A tryptophan on one of the target's helices, next to a loop bearing tyrosine and phenylalanine, is the landmark of this site. The target is an IrrE N-terminal-like domain-containing protein from Gammaproteobacteria, possibly just one domain of it.

Target sequence: MTISEPDVLRIRDVGWPCLEALLNPAGLSISQVDEGCAIPGSHWGDEEAGLIQHALYARLDTPVHSVLHEAGHWLLMSEARRAALHTDAKGSAVEEMAVCYLQILMGDLVPDMGWQRMCQDMDRWGYSFRLGNTRAWLQDDADDALDYLAQKLSHTHGIPGLQIRAPGGGVLQQDDDGGTHVETTHLGTTS

Starting binder, a helical miniprotein of 63 residues: MDEADILQEYLREKYPDKYAYRLQRLFHKYRKKLIESGKPFEELFEEFKREAEEIVKELEAEE

Here is the predicted structure of the unmutated complex.
């Protein structure tokens, strides 16, 4: 019987150019690896993203969550660590949680994805958060991760549009006649 | 609830969230094993639980 892969967004679904536009200004290049070929610098192997120095390697079947997780590690690294980096982007447990938060924030900057779909993809891929899912963790138990990002991420990181704050914290719409409140968070949204 | 959901729920209930990224790779490995190995689920689940404990012990020692 046919066995399906997890239904997560991959680079081919969102497009290579949007990831370049997001990551290149920070000084992280993204290099495309041909289908079926091993990804240089990939710690987990298979279709997962790889890091060597200032380059991220990926295939069109690489999940967006994998790209942004590895990019998150790279963004939190010192220049010395980046220069010596080959595959092993491993961080402390606190750093790993902060990277999970950061990949969600960057997911909101991917036009065909958004932070909510990033959370779903993380769940589908197998991230296991005690509160039941990634979104619940993000909303109720991620303050230390956010604090770590606010302390450790360079103010000159270079990611266009990135704001280190809880996603979905936009302007609330009030409906005094008993309607549904709609929260809107979009960079560039105009009334 | 399919067998992959059982594996993920086990990790979610048993281990702290700070290990979620490291444990997701183990989940992904065993999701593929459920499909490809032909082994009974109970055998795979026992292997999965042992490997998860080994990973967590290593992570705890690094702290």
């Amino acid at each position: 019987m046919t066995i399906s892969e997890p239904d997560v967004l991959r680079i081919r679904d969102v497009g290579w150019p949007c990831l370049e536009a997001l990551l290149n200004p920070a000084g992280l290049s993204i290099s495309q690896v041909d289908e079926g070929c091993a990804i240089p610098g990939s710690h987990w192997g298979d279709e997962e993203a790889g890091l060597i120095q200032h380059a991220l390697y990926a295939r069109l079947d690489t999940p967006v969550h994998s790209v942004l997780h590895e990019a998150g590690h790279w963004l939190l690294m010192s220049e010395a660590r980046r220069a010596a980096l080959h595959t092993d982007a491993k961080g402390s447990a606190v750093e790993e949680m902060a990277v999970c938060y950061l990949q969600i924030l960057m997911g909101d900057l991917v036009p065909d994805m958004g932070w909510q779909r990033m959370c779903q993809d993380m769940d589908r891929w197998g991230y296991s958060f005690r509160l039941g899912n990634t979104r619940a963790w993000l909303q109720d138990d991620a303050d230390d991760a956010l604090d770590y990002l606010a302390q450790k991420l360079s103010h000159t990181h270079g990611i266009p549009g990135l704001q280190i704050r809880a996603p979905g914290g936009g302007v609330l719409q009030q409906d005094d006649d008993g309607g549904t409140h709609v929260e809107t968070t979009h960079l560039g949204t105009t009334s | 609830m399919d067998e992959a959901d059982i594996l993920q729920e086990y990790l979610r209930e048993k281990y702290p969230d700070k290990y979620a990224y490291r444990l997701q790779r183990l989940f992904h490995k065993y999701r593929k094993k459920l499909i490809e190995s032909g082994k009974p689920f109970e055998e795979l689940f026992e292997e999965f639980k042992r490997e998860a404990e080994e990973i967590v012990k290593e992570l705890e020692a690094e702290e």

The structures here are predictions, and every verdict on binding is computed from their interfaces, not measured.

That tryptophan is the target's Trp125. The binder lays its second helix against it, while its first helix reaches the neighboring loop. Each step changes the running best and is compared with it. All changes are in the binder.

Q: The binder's Glu13 grazes the target's Arg130, while Arg31 hydrogen-bonds to the backbone of the target's Ser4 and rests on Pro6. What do E13R and R31Q do together?

A: The pair comes out behind in the prediction, and the binder cannot be placed reliably. A new positive charge near Arg130 or a loosened hold on Ser4 could be responsible, but this step cannot separate them.

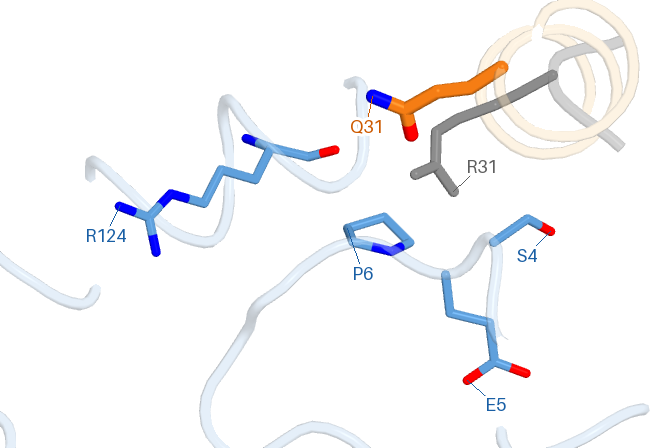
R31Q beside the target's Ser4, Glu5, Pro6 and Arg124, with the old side chain gray, the new one orange and target residues blue. The close-ups each come from a single predicted structure, whose polar contacts are dashed; some don't hold up in repeat predictions, and the text doesn't count them.

Q: Gln24, in the binder's second helix, hydrogen-bonds to the target's Trp125 and touches Gly126. How does Q24M fare?

A: The modelled interface improves greatly, and Q24M joins the running best. Met24 lies against the target's Trp125, Gly126 and Tyr127. A flexible, nonpolar side chain probably gains more from covering this aromatic patch than glutamine does from its hydrogen bond.

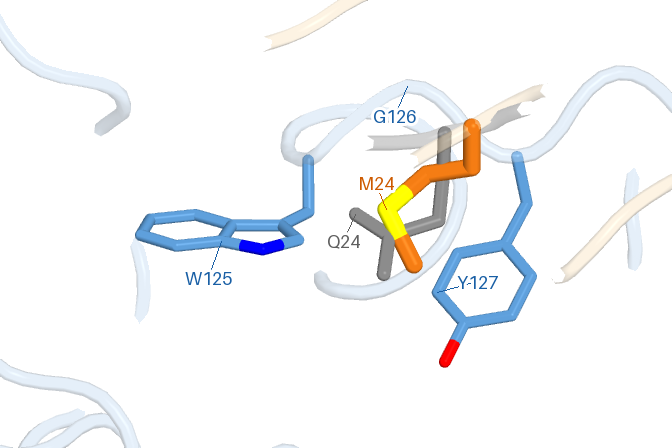
Q24M with the target's Trp125, Gly126 and Tyr127.

Q: Glu63, the binder's C-terminal residue, only brushes the target's Ala93. What follows from E63L?

A: Predicted affinity is much lower. Leu63 finds no lasting partner, and the binder's Gln8 and Arg12 lose contacts with the target's Asp123 and Ser128, respectively. The binder may shift as a whole, though the local contacts do not explain why.

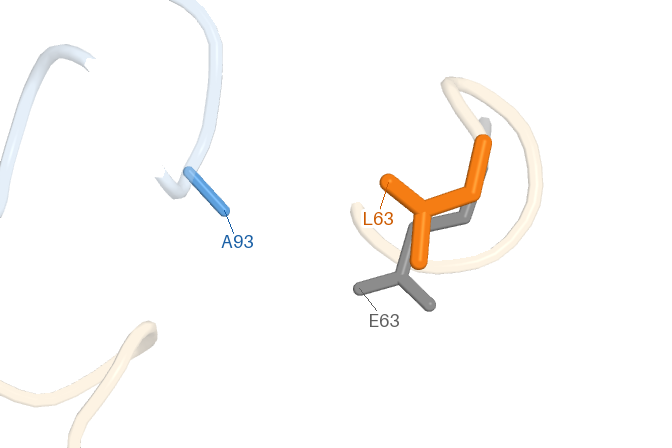
E63L near the target's Ala93.

Q: From the binder's first helix, Arg12 stretches along the target's Ser128, Phe129, Arg130 and Gly132. What is the effect of R12H?

A: The change is computed to be strongly unfavorable. His12 reaches only Ser128, and the binder's His28 loses a hydrogen bond to the target's Trp125. Histidine seems too short to follow the loop as arginine does.

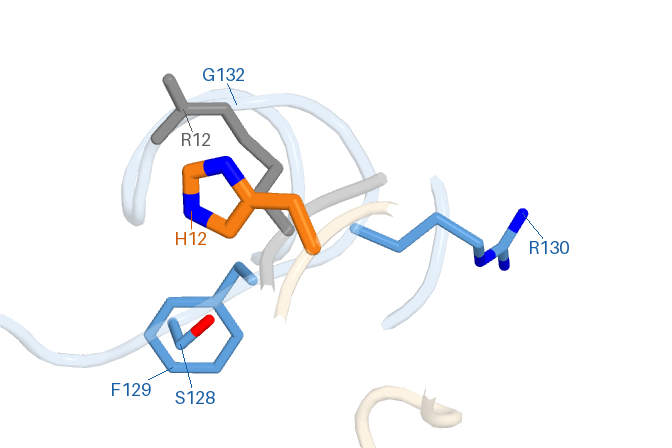
R12H with the target's Ser128, Phe129, Arg130 and Gly132.

Q: In the running best, Glu13 has no stable partner, while Arg25 leans on the target's Trp44 and forms a salt bridge with its Glu48. What about E13D with R25K?

A: Predicted binding is improved, and both changes are carried forward. Lys25 keeps the same partners, Asp13 lightly touches the target's Arg130, and the binder's Arg22 gains contact with Trp44. Both changes shorten a side chain while preserving its charge, which may ease the fit, but neither can be credited alone.

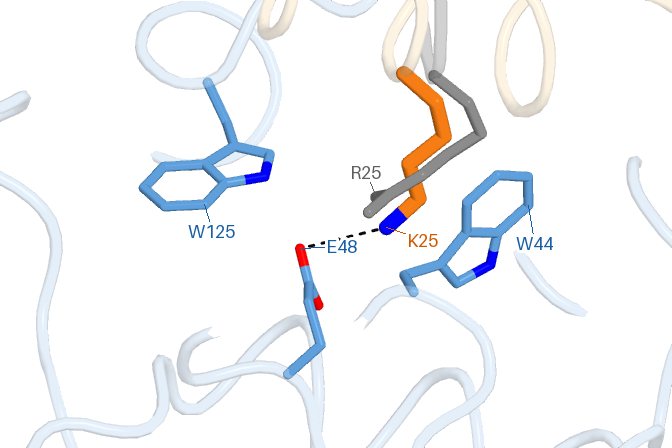
R25K with the target's Trp44, Glu48 and Trp125.

Q: The binder's Asp13 skims the target's Arg130, and its Ala20 sits against the target's Phe129. Where do D13Q and A20T lead?

A: The modelled interface deteriorates. Gln13 still skims Arg130, and Thr20 adds hydrogen bonding to the target's Ser128, but the binder's Arg22 leaves Trp44. Threonine is less suited to a helix than alanine and may crowd this spot, although the change at 13 could also contribute. Extra hydrogen bonds do not guarantee a better prediction.

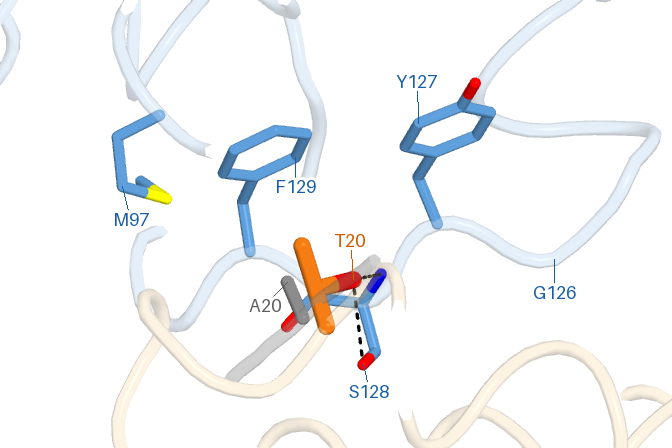
A20T with the target's Met97, Tyr127, Ser128 and Phe129.

Q: Glu62, in the binder's third helix, forms a salt bridge with the target's Lys90. What happens with E62Q?

A: Predicted binding is essentially unchanged, and the running best keeps Glu62. Gln62 has no persistent target contact, while the binder's Phe27 gains one with Trp125. The salt bridge apparently adds little, as is common for charge pairs exposed to water.

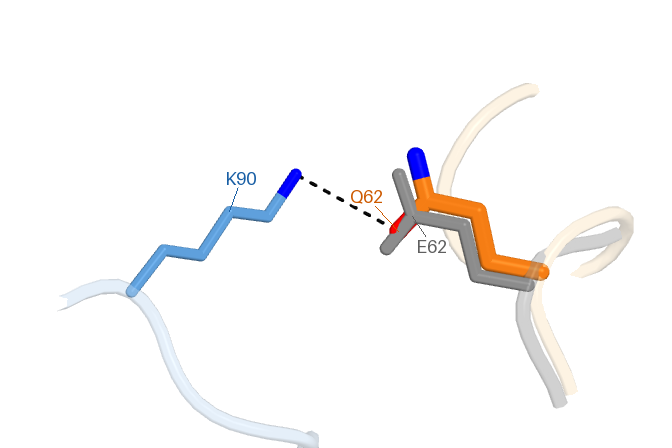
E62Q near the target's Lys90.

Q: Tyr19, in the binder's second helix, rests against the target's Ala93. How does Y19F compare?

A: It comes out far behind in the prediction, with no dependable placement of the binder. Only a hydroxyl is removed, so that group may matter to the binder's shape or its contact with water. The contact with Ala93 does not account for so large an effect.

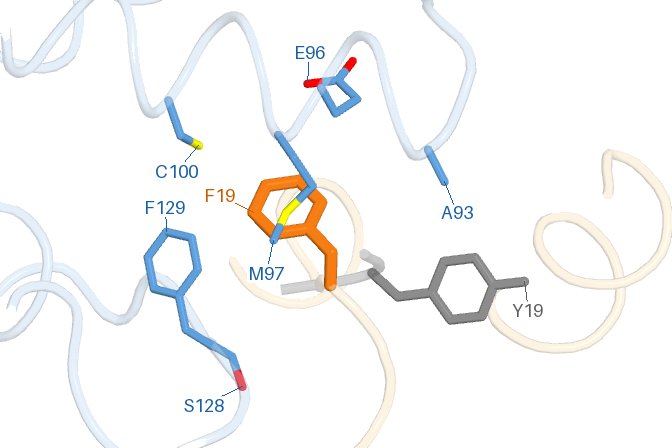
Y19F with the target's Ala93, Glu96, Met97 and Phe129.

Q: The binder's Asp17 touches the target's Phe129 and Arg130, hydrogen-bonds to the Arg130 backbone and lies near the like-charged Asp141. Met24 covers the target's Trp125 through Tyr127. What comes of D17F with M24L?

A: Predicted binding is sharply reduced, and the model settles on no trustworthy arrangement. A phenyl ring may be too bulky at 17, or branched leucine may fit the aromatic patch less well than methionine. Either or both could be at fault.

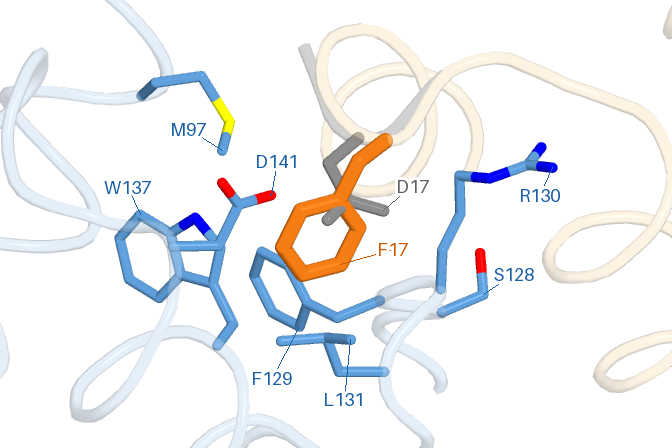
D17F, overlaid on the earlier design's pose, with the target's Phe129, Arg130, Trp137 and Asp141.

Q: Lys32, in the binder's second helix, makes a salt bridge with the target's Asp46. What does K32Y do?

A: The modelled interface deteriorates severely. Tyr32 merely grazes the target's Asp46 and Glu47, and a new hydrogen bond from the binder's Tyr21 to the target's Glu70 does not compensate. This acidic loop appears to prefer a positive partner to a neutral ring.

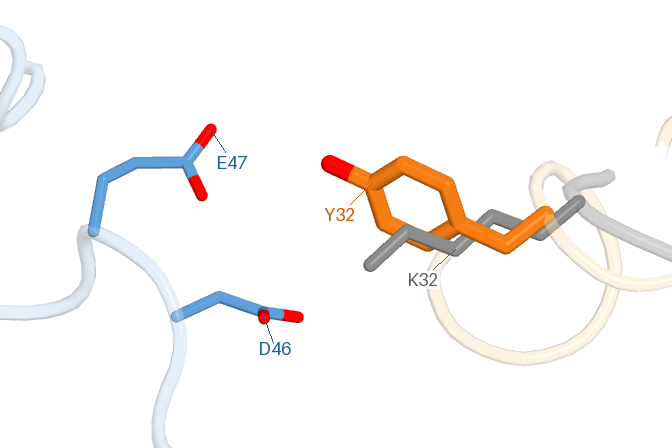
K32Y with the target's Asp46 and Glu47.

Q: The binder's Glu63 still makes only glancing contact with the target's Ala93. How does E63Y turn out?

A: Predicted affinity falls a long way. Tyr63 hydrogen-bonds to the Ala93 backbone, but the binder's Tyr19 loses Ala93, and His28 loses its bond to the target's Trp125 backbone. Since leucine also fares poorly, the glutamate's charge or polarity may matter in a way its contacts do not reveal.

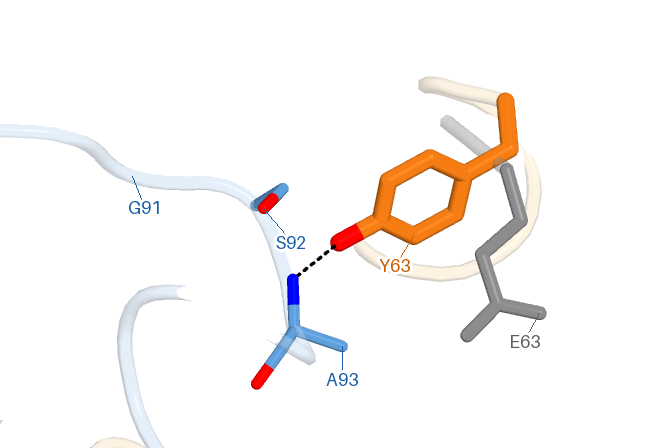
E63Y with the target's Gly91, Ser92 and Ala93.

Q: The binder's Asp17 remains against the target's Phe129 and Arg130, close to Asp141. What is the result of D17S?

A: The change is computed to be favorable and enters the running best. Ser17 keeps the Phe129 contact and the hydrogen bond to the Arg130 backbone. The binder's Arg12, Ala20 and Tyr21 gain contacts with the target's Gly132, Ser128 and Cys100, respectively. Serine probably relieves repulsion from Asp141 without adding the bulk of the phenylalanine tried earlier.

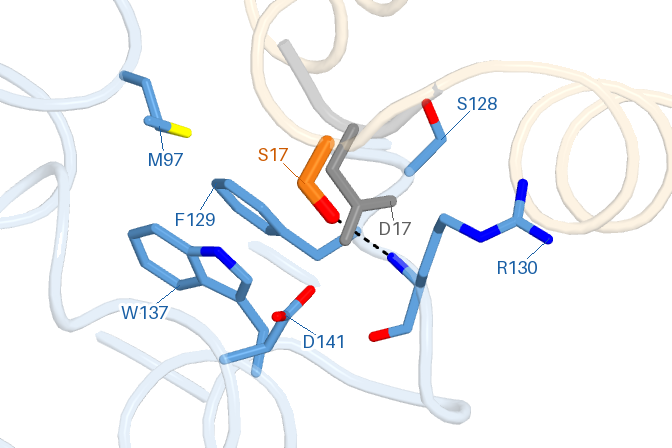
D17S with the target's Phe129, Arg130, Trp137 and Asp141.

Q: The binder's Asp13 now meets the target's Arg130 through a backbone hydrogen bond. What about D13I?

A: Predicted affinity stays about level, so Asp13 is retained. Ile13 only brushes Arg130. That such different side chains perform alike suggests the charge here contributes little.

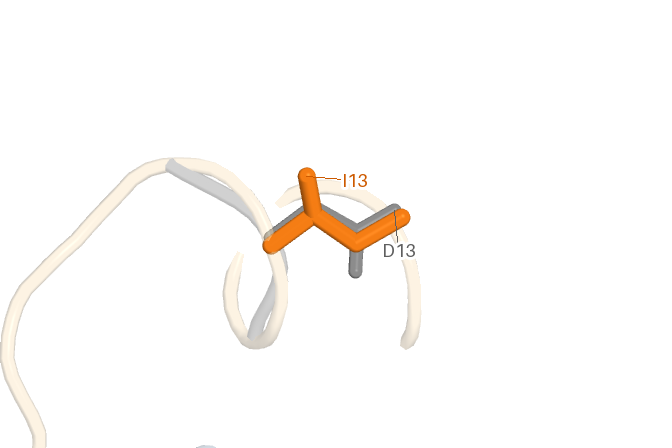
D13I, with no target residue close enough to be drawn.

Q: Tyr15, in the loop between the binder's first two helices, also has a backbone hydrogen bond to the target's Arg130. What follows from Y15L?

A: The variant comes out well behind in the prediction. Leu15 has no regular target contact, the binder's Gln8 loses the target's Gly126 and Tyr127, and Tyr21 loses Cys100. The tyrosine ring may brace the turn that positions both helices.

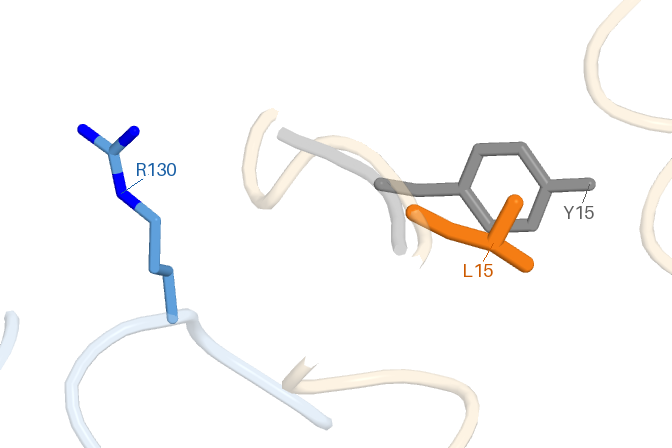
Y15L near the target's Arg130.

Q: Arg22, in the binder's second helix, lies against the target's Trp44. How does R22H fare?

A: Predicted binding is greatly reduced. His22 touches the target's Glu96 instead of Trp44. Arginine's reach and positive charge likely suit an aromatic ring in acidic surroundings better than a short, mostly neutral histidine does.

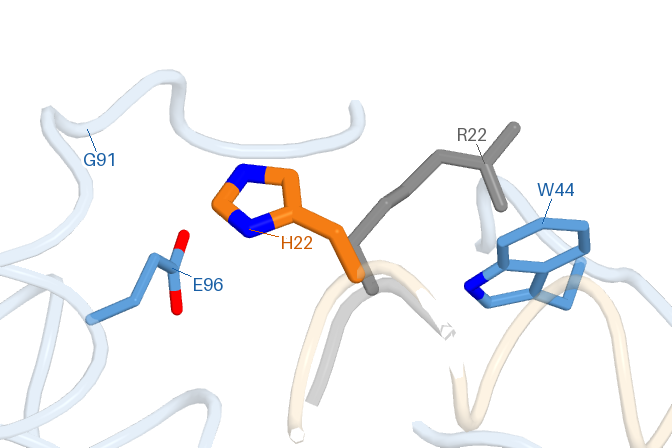
R22H with the target's Trp44, Gly91 and Glu96.

Q: The binder's Arg31 still hydrogen-bonds to the backbone of the target's Ser4 and touches Pro6. What is the effect of R31H?

A: The change is computed to be unfavorable. His31 trades those partners for the target's Ile3, which the binder's Glu36 no longer touches. Arginine's length and hydrogen-bond donors seem to suit this stretch, consistent with the earlier setback involving glutamine.

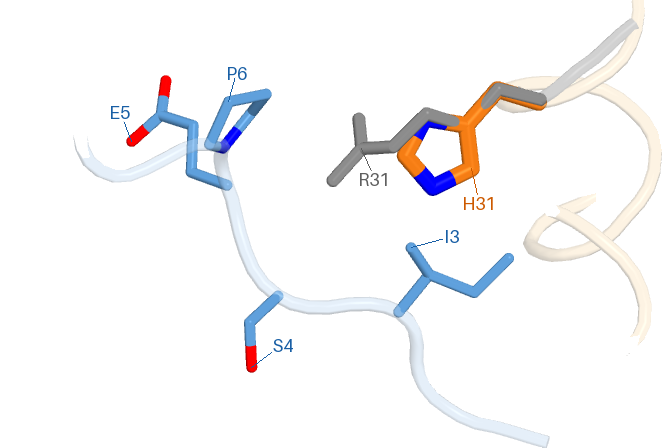
R31H with the target's Ile3, Ser4, Glu5 and Pro6.

The best design overall carries E13D, D17S, Q24M and R25K. It comes out far ahead of the start in the prediction, and its interface is modelled with confidence.

Its sequence: MDEADILQEYLRDKYPSKYAYRLMKLFHKYRKKLIESGKPFEELFEEFKREAEEIVKELEAEE

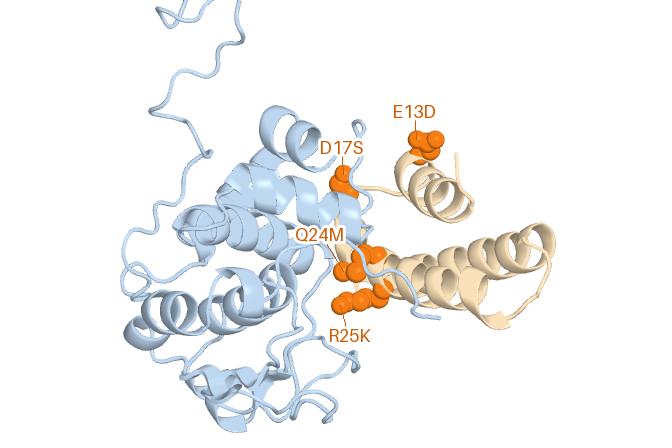
The whole final complex, with the target pale blue, the binder pale orange and side chains that differ from the start as orange spheres.

For this target, the predictions favor close coverage of the stretch from Trp125 to Gly132. That means flexible, nonpolar methionine at binder position 24, long arginine at 12, and a small, uncharged hydrogen-bonding residue at 17, near the target's Asp141. The binder's Gln8, Ala20, Tyr21, Phe27 and His28 also line this stretch, though none is tested alone.

Around the target's Trp44, Asp46 and Glu48, the predictions favor positive side chains: the binder's Arg22, Lys25 and Lys32. They also favor Arg31 against the target's N-terminal segment, and keeping the binder's Tyr15, Tyr19 and Glu63 despite their modest contacts. Positions 13 and 62 appear more tolerant. The changes to avoid, by these predictions, are histidine in place of the interface arginines, an aromatic ring in place of Lys32, and a bulky hydrophobic residue at the binder's C-terminus.